# Annotated walk-through of a minibinder design against an antibiotic biosynthesis monooxygenase

The most distinctive residue of this site is Phe55 of the target, an aromatic side chain on a helix, next to an edge of charged and greasy strand residues. The target is an antibiotic biosynthesis monooxygenase from Actinomycetes, and the chain shown may be one domain of it. The binder is a 64-residue minibinder. All structures and outcomes below were computed, not measured; they are plausible, but remain predictions.

Target sequence: MICASKEEAEIVERHLPRHIELTRAEPGCLHFEVLPTPGGRVWTVEERFVDGAAFGAHQRRVEHSEWGQVTAGIERSYTVEKSARFEGAR

Starting binder sequence: QKRIILQRFDVRDSSGKYVRFELLADSDDPRRYILRVRRPDGTIEELEVESFAEAWDLIEEFLQ

Predicted structure:
Amino acid sequence: MICASKEEAEIVERHLPRHIELTRAEPGCLHFEVLPTPGGRVWTVEERFVDGAAFGAHQRRVEHSEWGQVTAGIERSYTVEKSARFEGAR
Amino acid sequence: QKRIILQRFDVRDSSGKYVRFELLADSDDPRRYILRVRRPDGTIEELEVESFAEAWDLIEEFLQ
């Protein structure tokens, strides 16, 4: 996860604990680790799934989750030079 | 400061071996991502993607 602003980083920090908790509770999730990097705007994610069905189930849950909703705009603003504008909902 | 590994997925295939998927951000073009697929036999495939959603669809296709 790469944030373009401190405001986006705060949104990630607010929602990340529940996202981690829900992901680790998925039956097929064998490993889920989220690590901040220096600077406080980038997180790296390492995951392990028991099979492809477990990966797909994770993606469906995330897509419809609060985490998926709040982070969609953050991905769009990733381009630093274009981060001054947020597009509408996506 | 070239490519940053944003996410790494290890997913077990039907043979019991892990396929490794890595989603990389290119620091020179932050709107472009690379999906790297590392198969158990050592082969590596890199695909350019424009979004996380595109990457996830490709991963599911590889795992079918």
């Amino acid at each position: 996860m790469i944030c373009a602003s401190k405001e986006e980083a705060e949104i990630v920090e607010r929602h990340l604990p529940r996202h981690i908790e829900l992901t680790r509770a998925e039956p097929g999730c064998l490993h889920f680790e989220v690590l901040p990097t220096p600077g406080g705007r980038v997180w790296t994610v390492e995951e392990r799934f028991v099979d492809g069905a477990a990966f797909g189930a994770h993606q469906r849950r995330v897509e419809h989750s609060e985490w998926g909703q709040v982070t969609a705009g953050i991905e769009r603003s990733y381009t630093v030079e274009k981060s001054a504008r947020f597009e509408g909902a996506r | 400061q070239k490519r940053i590994i944003l996410q790494r997925f290890d997913v077990r295939d039907s043979s019991g071996k892990y396929v490794r998927f890595e989603l990389l951000a290119d620091s020179d073009d932050p709107r472009r991502y690379i999906l790297r697929v590392r198969r158990p036999d050592g082969t590596i495939e890199e695909l350019e993607v424009e979004s996380f959603a595109e990457a996830w669809d490709l991963i599911e296709e590889f795992l079918q």

In the starting model, the binder's first strand ran along the target strand from Val45 to Phe49, joined by backbone hydrogen bonds. Binder Leu6 sat against target Ile2, while binder Arg8 and Asp10 formed salt bridges with target Glu46 and Arg48. Binder Phe9 and Val11 reached target Phe55 from the strand, and Ile59, Glu60 and Leu63 reached it from the binder's helix. Each candidate below was compared with the baseline, meaning the best design so far.

1. The first candidate carried two changes on the binder's first strand, Q7R and V11I, and ranked far higher than the baseline. Gln7 had rested on target Val45 and hydrogen-bonded to Glu47; Arg7 kept the Val45 contact and formed a salt bridge with Glu47. Ile11 touched the same residues as Val11 had: Phe49, Asp51 and Phe55. Opposite charge at 7 and a slightly larger greasy side chain at 11 may both have helped, but the pair cannot be separated. Both changes joined the baseline.

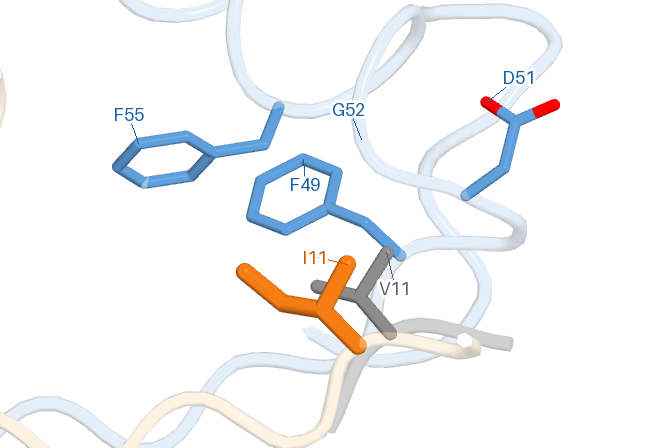
V11I in the binder, with target Phe49, Asp51, Gly52 and Phe55; the old side chain is gray, the new one orange and the target's residues blue. Throughout, dashed lines are the polar contacts of just the one model drawn; the text goes by what most predictions agree on, which may be fewer bonds.

2. The next candidate made one change, I5F, near the start of the same strand, and was expected to be a stronger binder than the baseline. Ile5 had offered a backbone hydrogen bond to target Thr44. Phe5 no longer made that bond, but its side chain rested on Thr44 instead. One contact was traded for another, so the contacts alone do not explain the gain. Phe5 was carried forward.

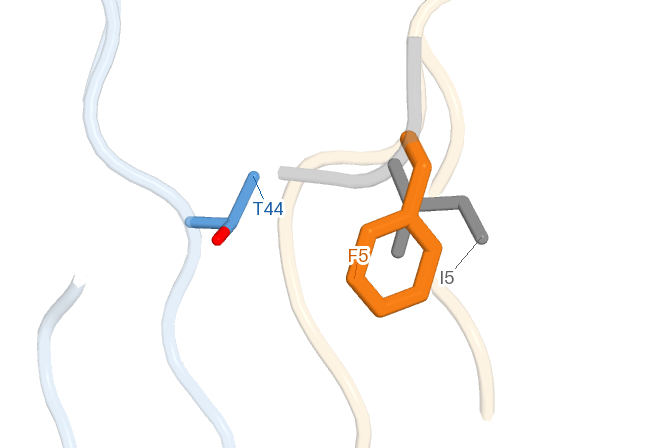
I5F in the binder, with target Thr44.

3. R8Y and R12M were tried together, and the model rated the candidate far less likely to bind. Arg8 had paired with target Glu46; Tyr8 still lay against Glu46 and kept the backbone bonds to Val45 and Glu47, but had no charge to offer. Arg12 had touched Val50 and hydrogen-bonded to its backbone, and Met12 lost both contacts. Losing positive charge beside an acidic residue is a likely contributor, though the two changes were not tested apart. The baseline kept both arginines.

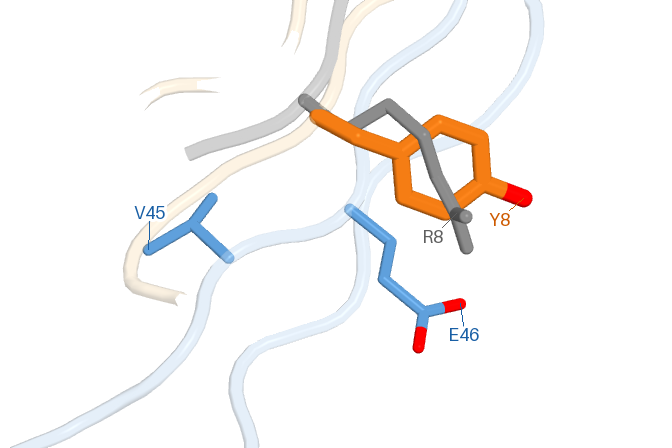
R8Y in the binder, with target Val45 and Glu46.

4. Two neighboring arginines became acids in R7E and R8D, and this candidate was predicted to be deleterious. At the baseline, Arg7 and Arg8 formed salt bridges with target Glu47 and Glu46. Glu7 still touched Val45 and Asp8 still touched Glu46, but each now placed a negative charge near another negative charge. Repulsion is the probable reason, without showing which position mattered more. The baseline stood.

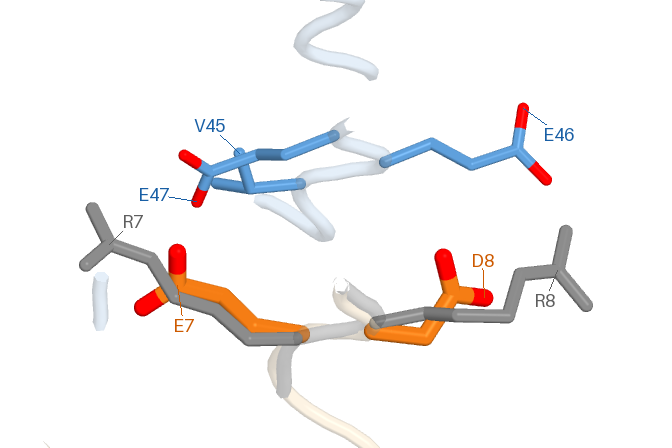
R7E and R8D in the binder, with target Val45, Glu46 and Glu47.

5. This candidate combined R7T on the strand with E60G on the helix, and it ranked lower than the baseline. Thr7 kept its contact with target Val45 but lost the salt bridge with Glu47. Glu60 had lain against Phe55 and paired with target Arg60; Gly60, with no side chain, held no steady contact. Binder Trp56 moved onto Phe55, evidently without making up the difference. The loss of charged partners at two places fits the result, but the blame cannot be divided. Neither change was kept.

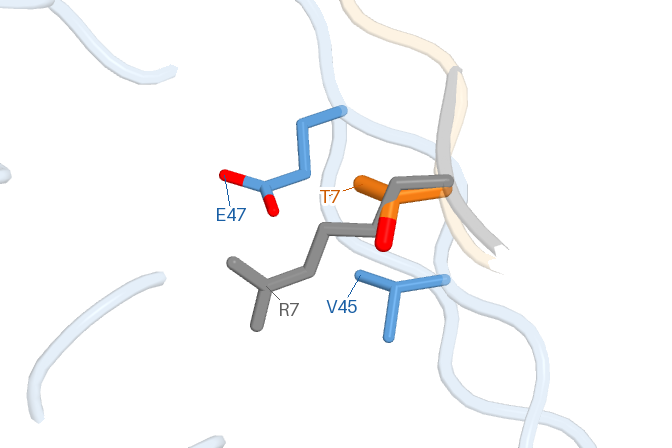
R7T in the binder, with target Val45 and Glu47.

6. L6A and F52L both trimmed greasy side chains, and the candidate was expected to be a far weaker binder. Leu6 had rested on target Ile2 and shared backbone hydrogen bonding with Val45. Ala6 lost both, keeping only marginal contact with nearby residues. On the helix, Phe52 had touched Glu75 and made a backbone hydrogen bond to it, whereas Leu52 was only just within reach. Lost greasy surface is a reasonable explanation, shared between the two positions. The baseline was unchanged.

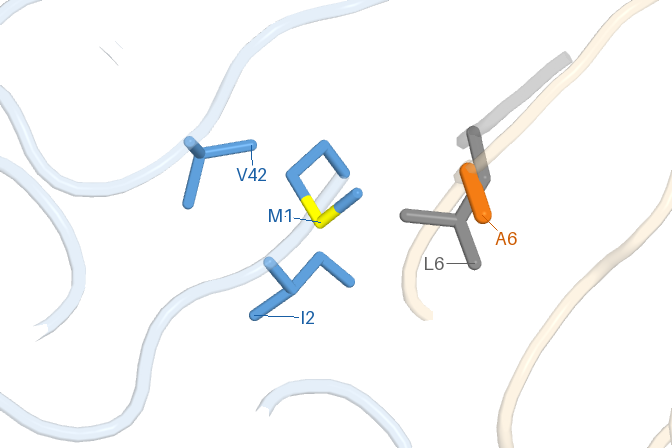
L6A in the binder, with target Met1, Ile2 and Val42.

7. L6I and I11M swapped greasy residues for others of similar size, and the candidate ranked far lower. Ile6 kept both the contact with target Ile2 and the backbone pairing with Val45. Met11 still touched Phe49, Asp51 and Phe55. The only listed loss was a backbone hydrogen bond between binder Arg12 and target Phe49. The contacts therefore do not account for so large a drop, and the pair leaves its source open. Leu6 and Ile11 stayed.

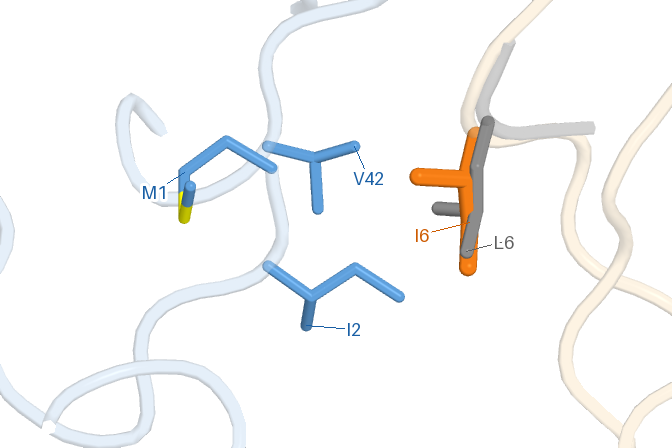
L6I in the binder, with target Met1, Ile2 and Val42.

8. F5L was tested alone and was predicted to be neutral. Phe5 had rested on target Thr44; Leu5 did the same and added a backbone hydrogen bond to it. Trp56 also gained contact with Phe55. Both side chains are greasy, which may be why the exchange cost little. With no clear gain, the baseline kept Phe5.

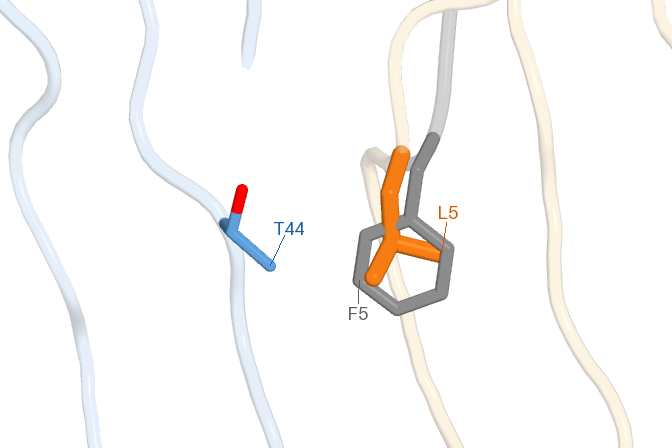
F5L in the binder, with target Thr44.

9. F5M, again a lone change, ranked about level with the baseline. Met5 made a backbone hydrogen bond to target Thr44 but gave up the side-chain contact that Phe5 had made there. Trp56 again reached Phe55. As Met is also greasy, its similar rank is unsurprising, though the contacts do not show exactly what balanced what. Phe5 remained.

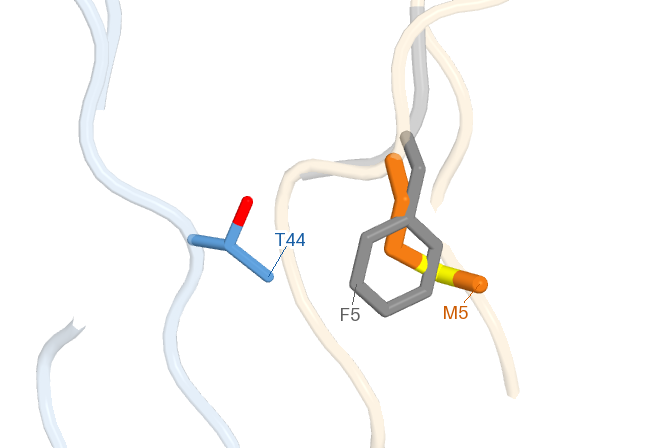
F5M in the binder, with target Thr44.

10. Y18Q and P30T came together, and the model gave the candidate about the same chance of binding. Tyr18 had lain against target Arg48, while Gln18 made only a glancing contact. Thr30 touched Lys82 and Ser83, just as Pro30 had. Binder Asp10 also lost its salt bridge with Arg48, and Arg12 lost some contacts. Why these losses cost so little is not clear from the contacts. The baseline did not change.

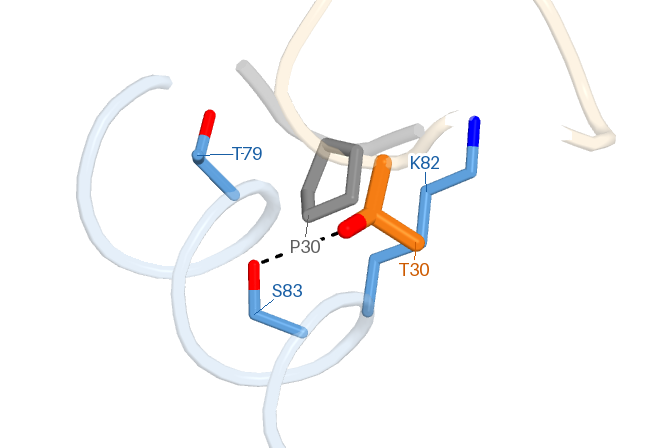
P30T in the binder, with target Thr79, Lys82 and Ser83.

11. R7M and F52M formed another pair predicted to be neutral. Met7 stayed on target Val45 but lost the salt bridge that Arg7 had made with Glu47. Met52 reproduced the contact and backbone hydrogen bond of Phe52 with Glu75, and Trp56 gained contact with Phe55. Met7's greasy side chain may partly stand in for the lost charge pairing, but a hidden gain or loss at 52 cannot be excluded. Arg7 and Phe52 were retained.

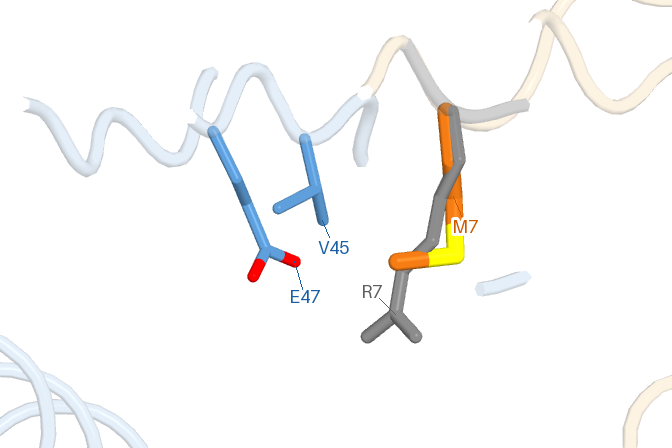
R7M in the binder, with target Val45 and Glu47.

12. I11T was made alone, and the candidate was expected to be a far weaker binder. Ile11 had lain against target Phe49, Asp51 and Phe55. Thr11 instead hydrogen-bonded to the backbone of Phe49 and Asp51, losing that greasy contact. Arg12 and Tyr18 lost contacts as well. The likely reason is that a smaller, more polar side chain suits this partly aromatic surface poorly, even with new hydrogen bonds. Ile11 stayed in the baseline.

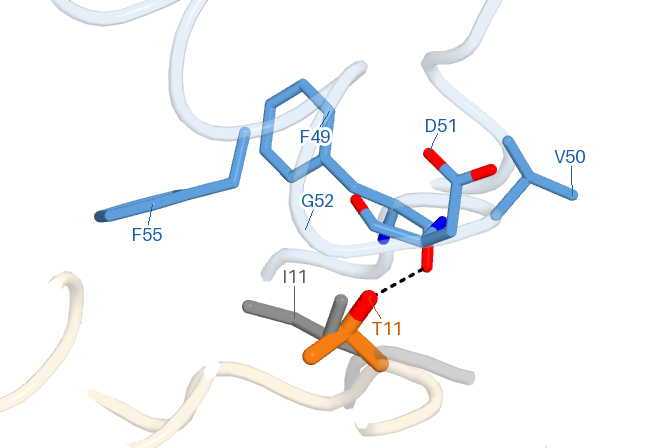
I11T in the binder, with target Phe49, Val50, Asp51, Gly52 and Phe55.

13. F9I on the strand and W56F on the helix were combined, and the candidate was predicted to be beneficial. Phe9 had touched target Glu47 and Phe55; Ile9 touched both and added Phe49. Trp56 had rested on Gln59, and Phe56 kept that contact while adding Phe55. Ile11 lost its contact with Phe49 in exchange. Greasier contact around the target's two phenylalanines may explain the gain, but the changes were not separated. Both entered the baseline.

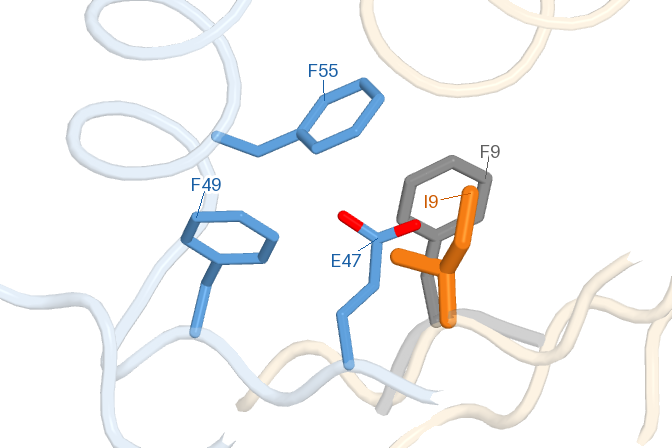
F9I in the binder, with target Glu47, Phe49 and Phe55.

14. I4L and V37I exchanged one greasy residue for another, and the candidate ranked about the same. Ile4 had no steady contact with the target, while Leu4 rested on Val42. Position 37 held no steady contact before or after. Such mild swaps at the margin would be expected to matter little. The baseline stayed as it was.

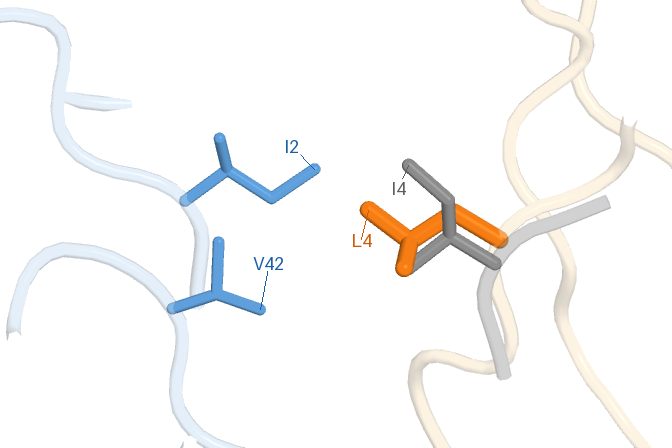
I4L in the binder, with target Ile2 and Val42.

15. R31L and R32K altered two neighboring arginines, with no clear shift in predicted binding. Arg31 had no steady target contact in the baseline, and Leu31 came only marginally near Thr79 and Ser83. Arg32 had just reached Lys82, and Lys32 did not. With so little contact at stake, a neutral result makes sense. Neither change was adopted.

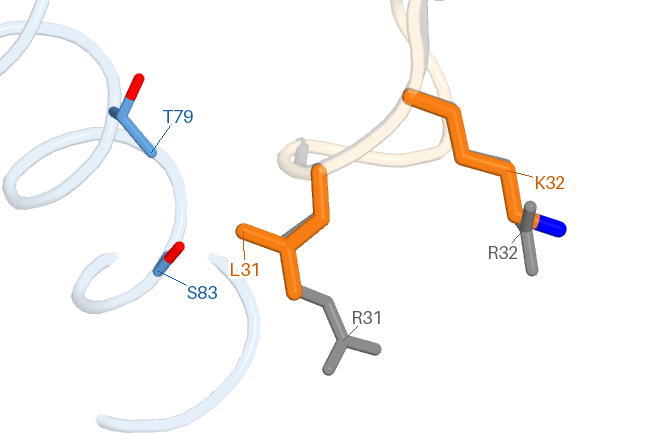
R31L and R32K in the binder, with target Thr79 and Ser83.

16. R12P and Y18W were paired, and the model placed the candidate level with the baseline. Arg12 had shared backbone hydrogen bonding with target Phe49 and had also touched Val50 and bonded to its backbone. Pro12 kept only the Val50 contact. Trp18 held on to Arg48, as Tyr18 had, and added Leu30. The larger aromatic may have offset the lost bonds, but the pair cannot prove it. Arg12 and Tyr18 remained.

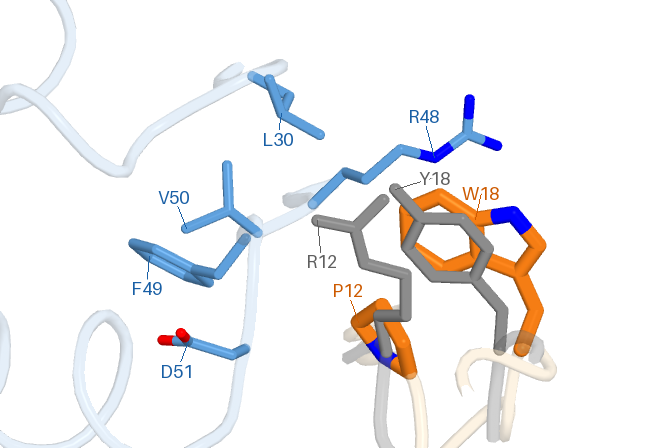
R12P and Y18W in the binder, with target Leu30, Arg48, Phe49, Val50 and Asp51.

17. D10Y stood alone and was predicted to be neutral. Asp10 had formed a salt bridge with target Arg48; Tyr10 lost it but still lay against Arg48 and kept the backbone bonds to Glu47 and Phe49. Ile11 regained contact with Phe49, while Arg8 lost some contact with Glu46. Tyr's larger surface may have compensated for the missing charge. The baseline kept Asp10.

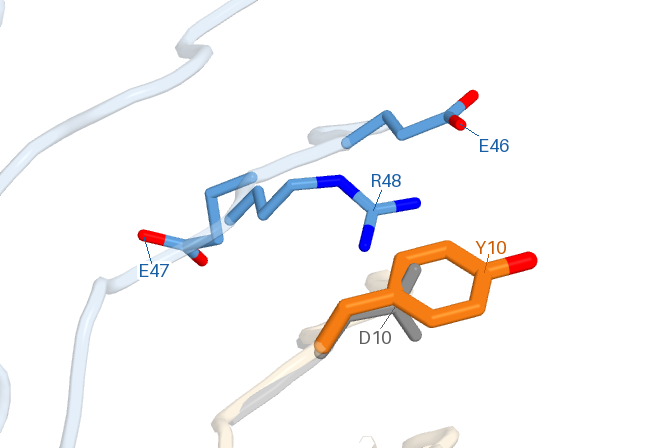
D10Y in the binder, with target Glu46, Glu47 and Arg48.

18. P30V in a loop and E60D on the helix were tried together, and the candidate was rated less likely to bind. Val30 kept the contacts of Pro30 with target Lys82 and Ser83, and added Phe86 and a backbone hydrogen bond to Lys82. Asp60, however, lost both the Phe55 contact and the salt bridge with target Arg60. Asp has the same charge as Glu but is shorter, which may explain the lost reach. The baseline was retained.

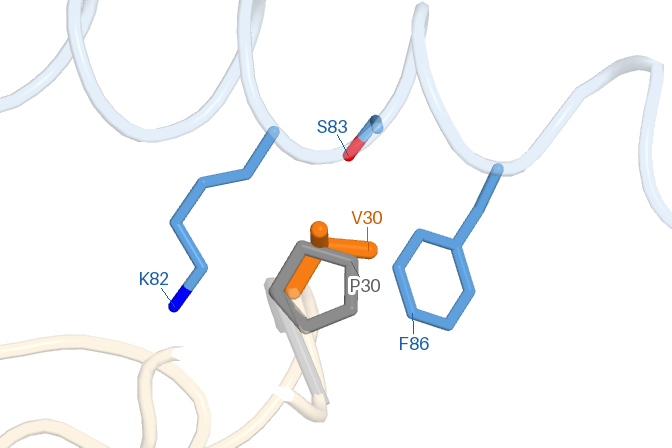
P30V in the binder, with target Lys82, Ser83 and Phe86.

The overall best was the candidate from paragraph 13. It differs from the start by I5F, Q7R, F9I, V11I and W56F, and is predicted to be a far stronger binder than the starting design.

Final binder sequence: QKRIFLRRIDIRDSSGKYVRFELLADSDDPRRYILRVRRPDGTIEELEVESFAEAFDLIEEFLQ

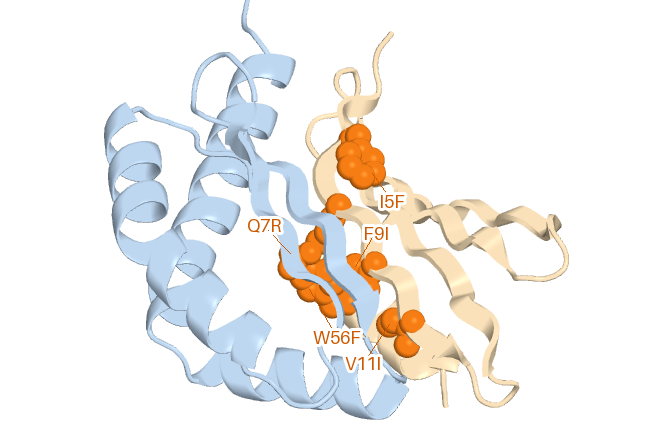
The whole final complex, with the target pale blue, the binder pale orange and the side chains that differ from the start as orange spheres.

What this target wants from a binder, as far as the predictions show, is a first strand that pairs with Val45 to Phe49 and a helix that covers Phe55. Position 11 gives the clearest lesson: the predictions favor Ile facing Phe55 and Asp51, and Thr alone was far worse. Position 6 appears to need Leu, since Ala and Ile both accompanied large drops, though each came with another change. At position 5, Phe, Leu and Met ranked alike, and Phe ranked above Ile.

Charge should match the target's own. Arg at 7 and 8 faces Glu47 and Glu46, and acids there are best avoided. Met at 7 was tolerated in a pair, so the salt bridge there may not be essential. On the helix, Glu60 looks worth keeping: Gly and Asp both lost its contacts with Phe55 and Arg60, and both pairs ranked lower. Ile9 and Phe56 are favored together, with their separate shares unknown.

Elsewhere the predictions allow more freedom. Asp or Tyr served at position 10, and the changes tried at 4, 18, 31, 32 and 37 made little difference. Position 12 is less certain, since Pro was tolerated in one pair while Met belonged to a much weaker one. A sensible next step would be to test the paired changes singly, beginning with positions 6, 8 and 60.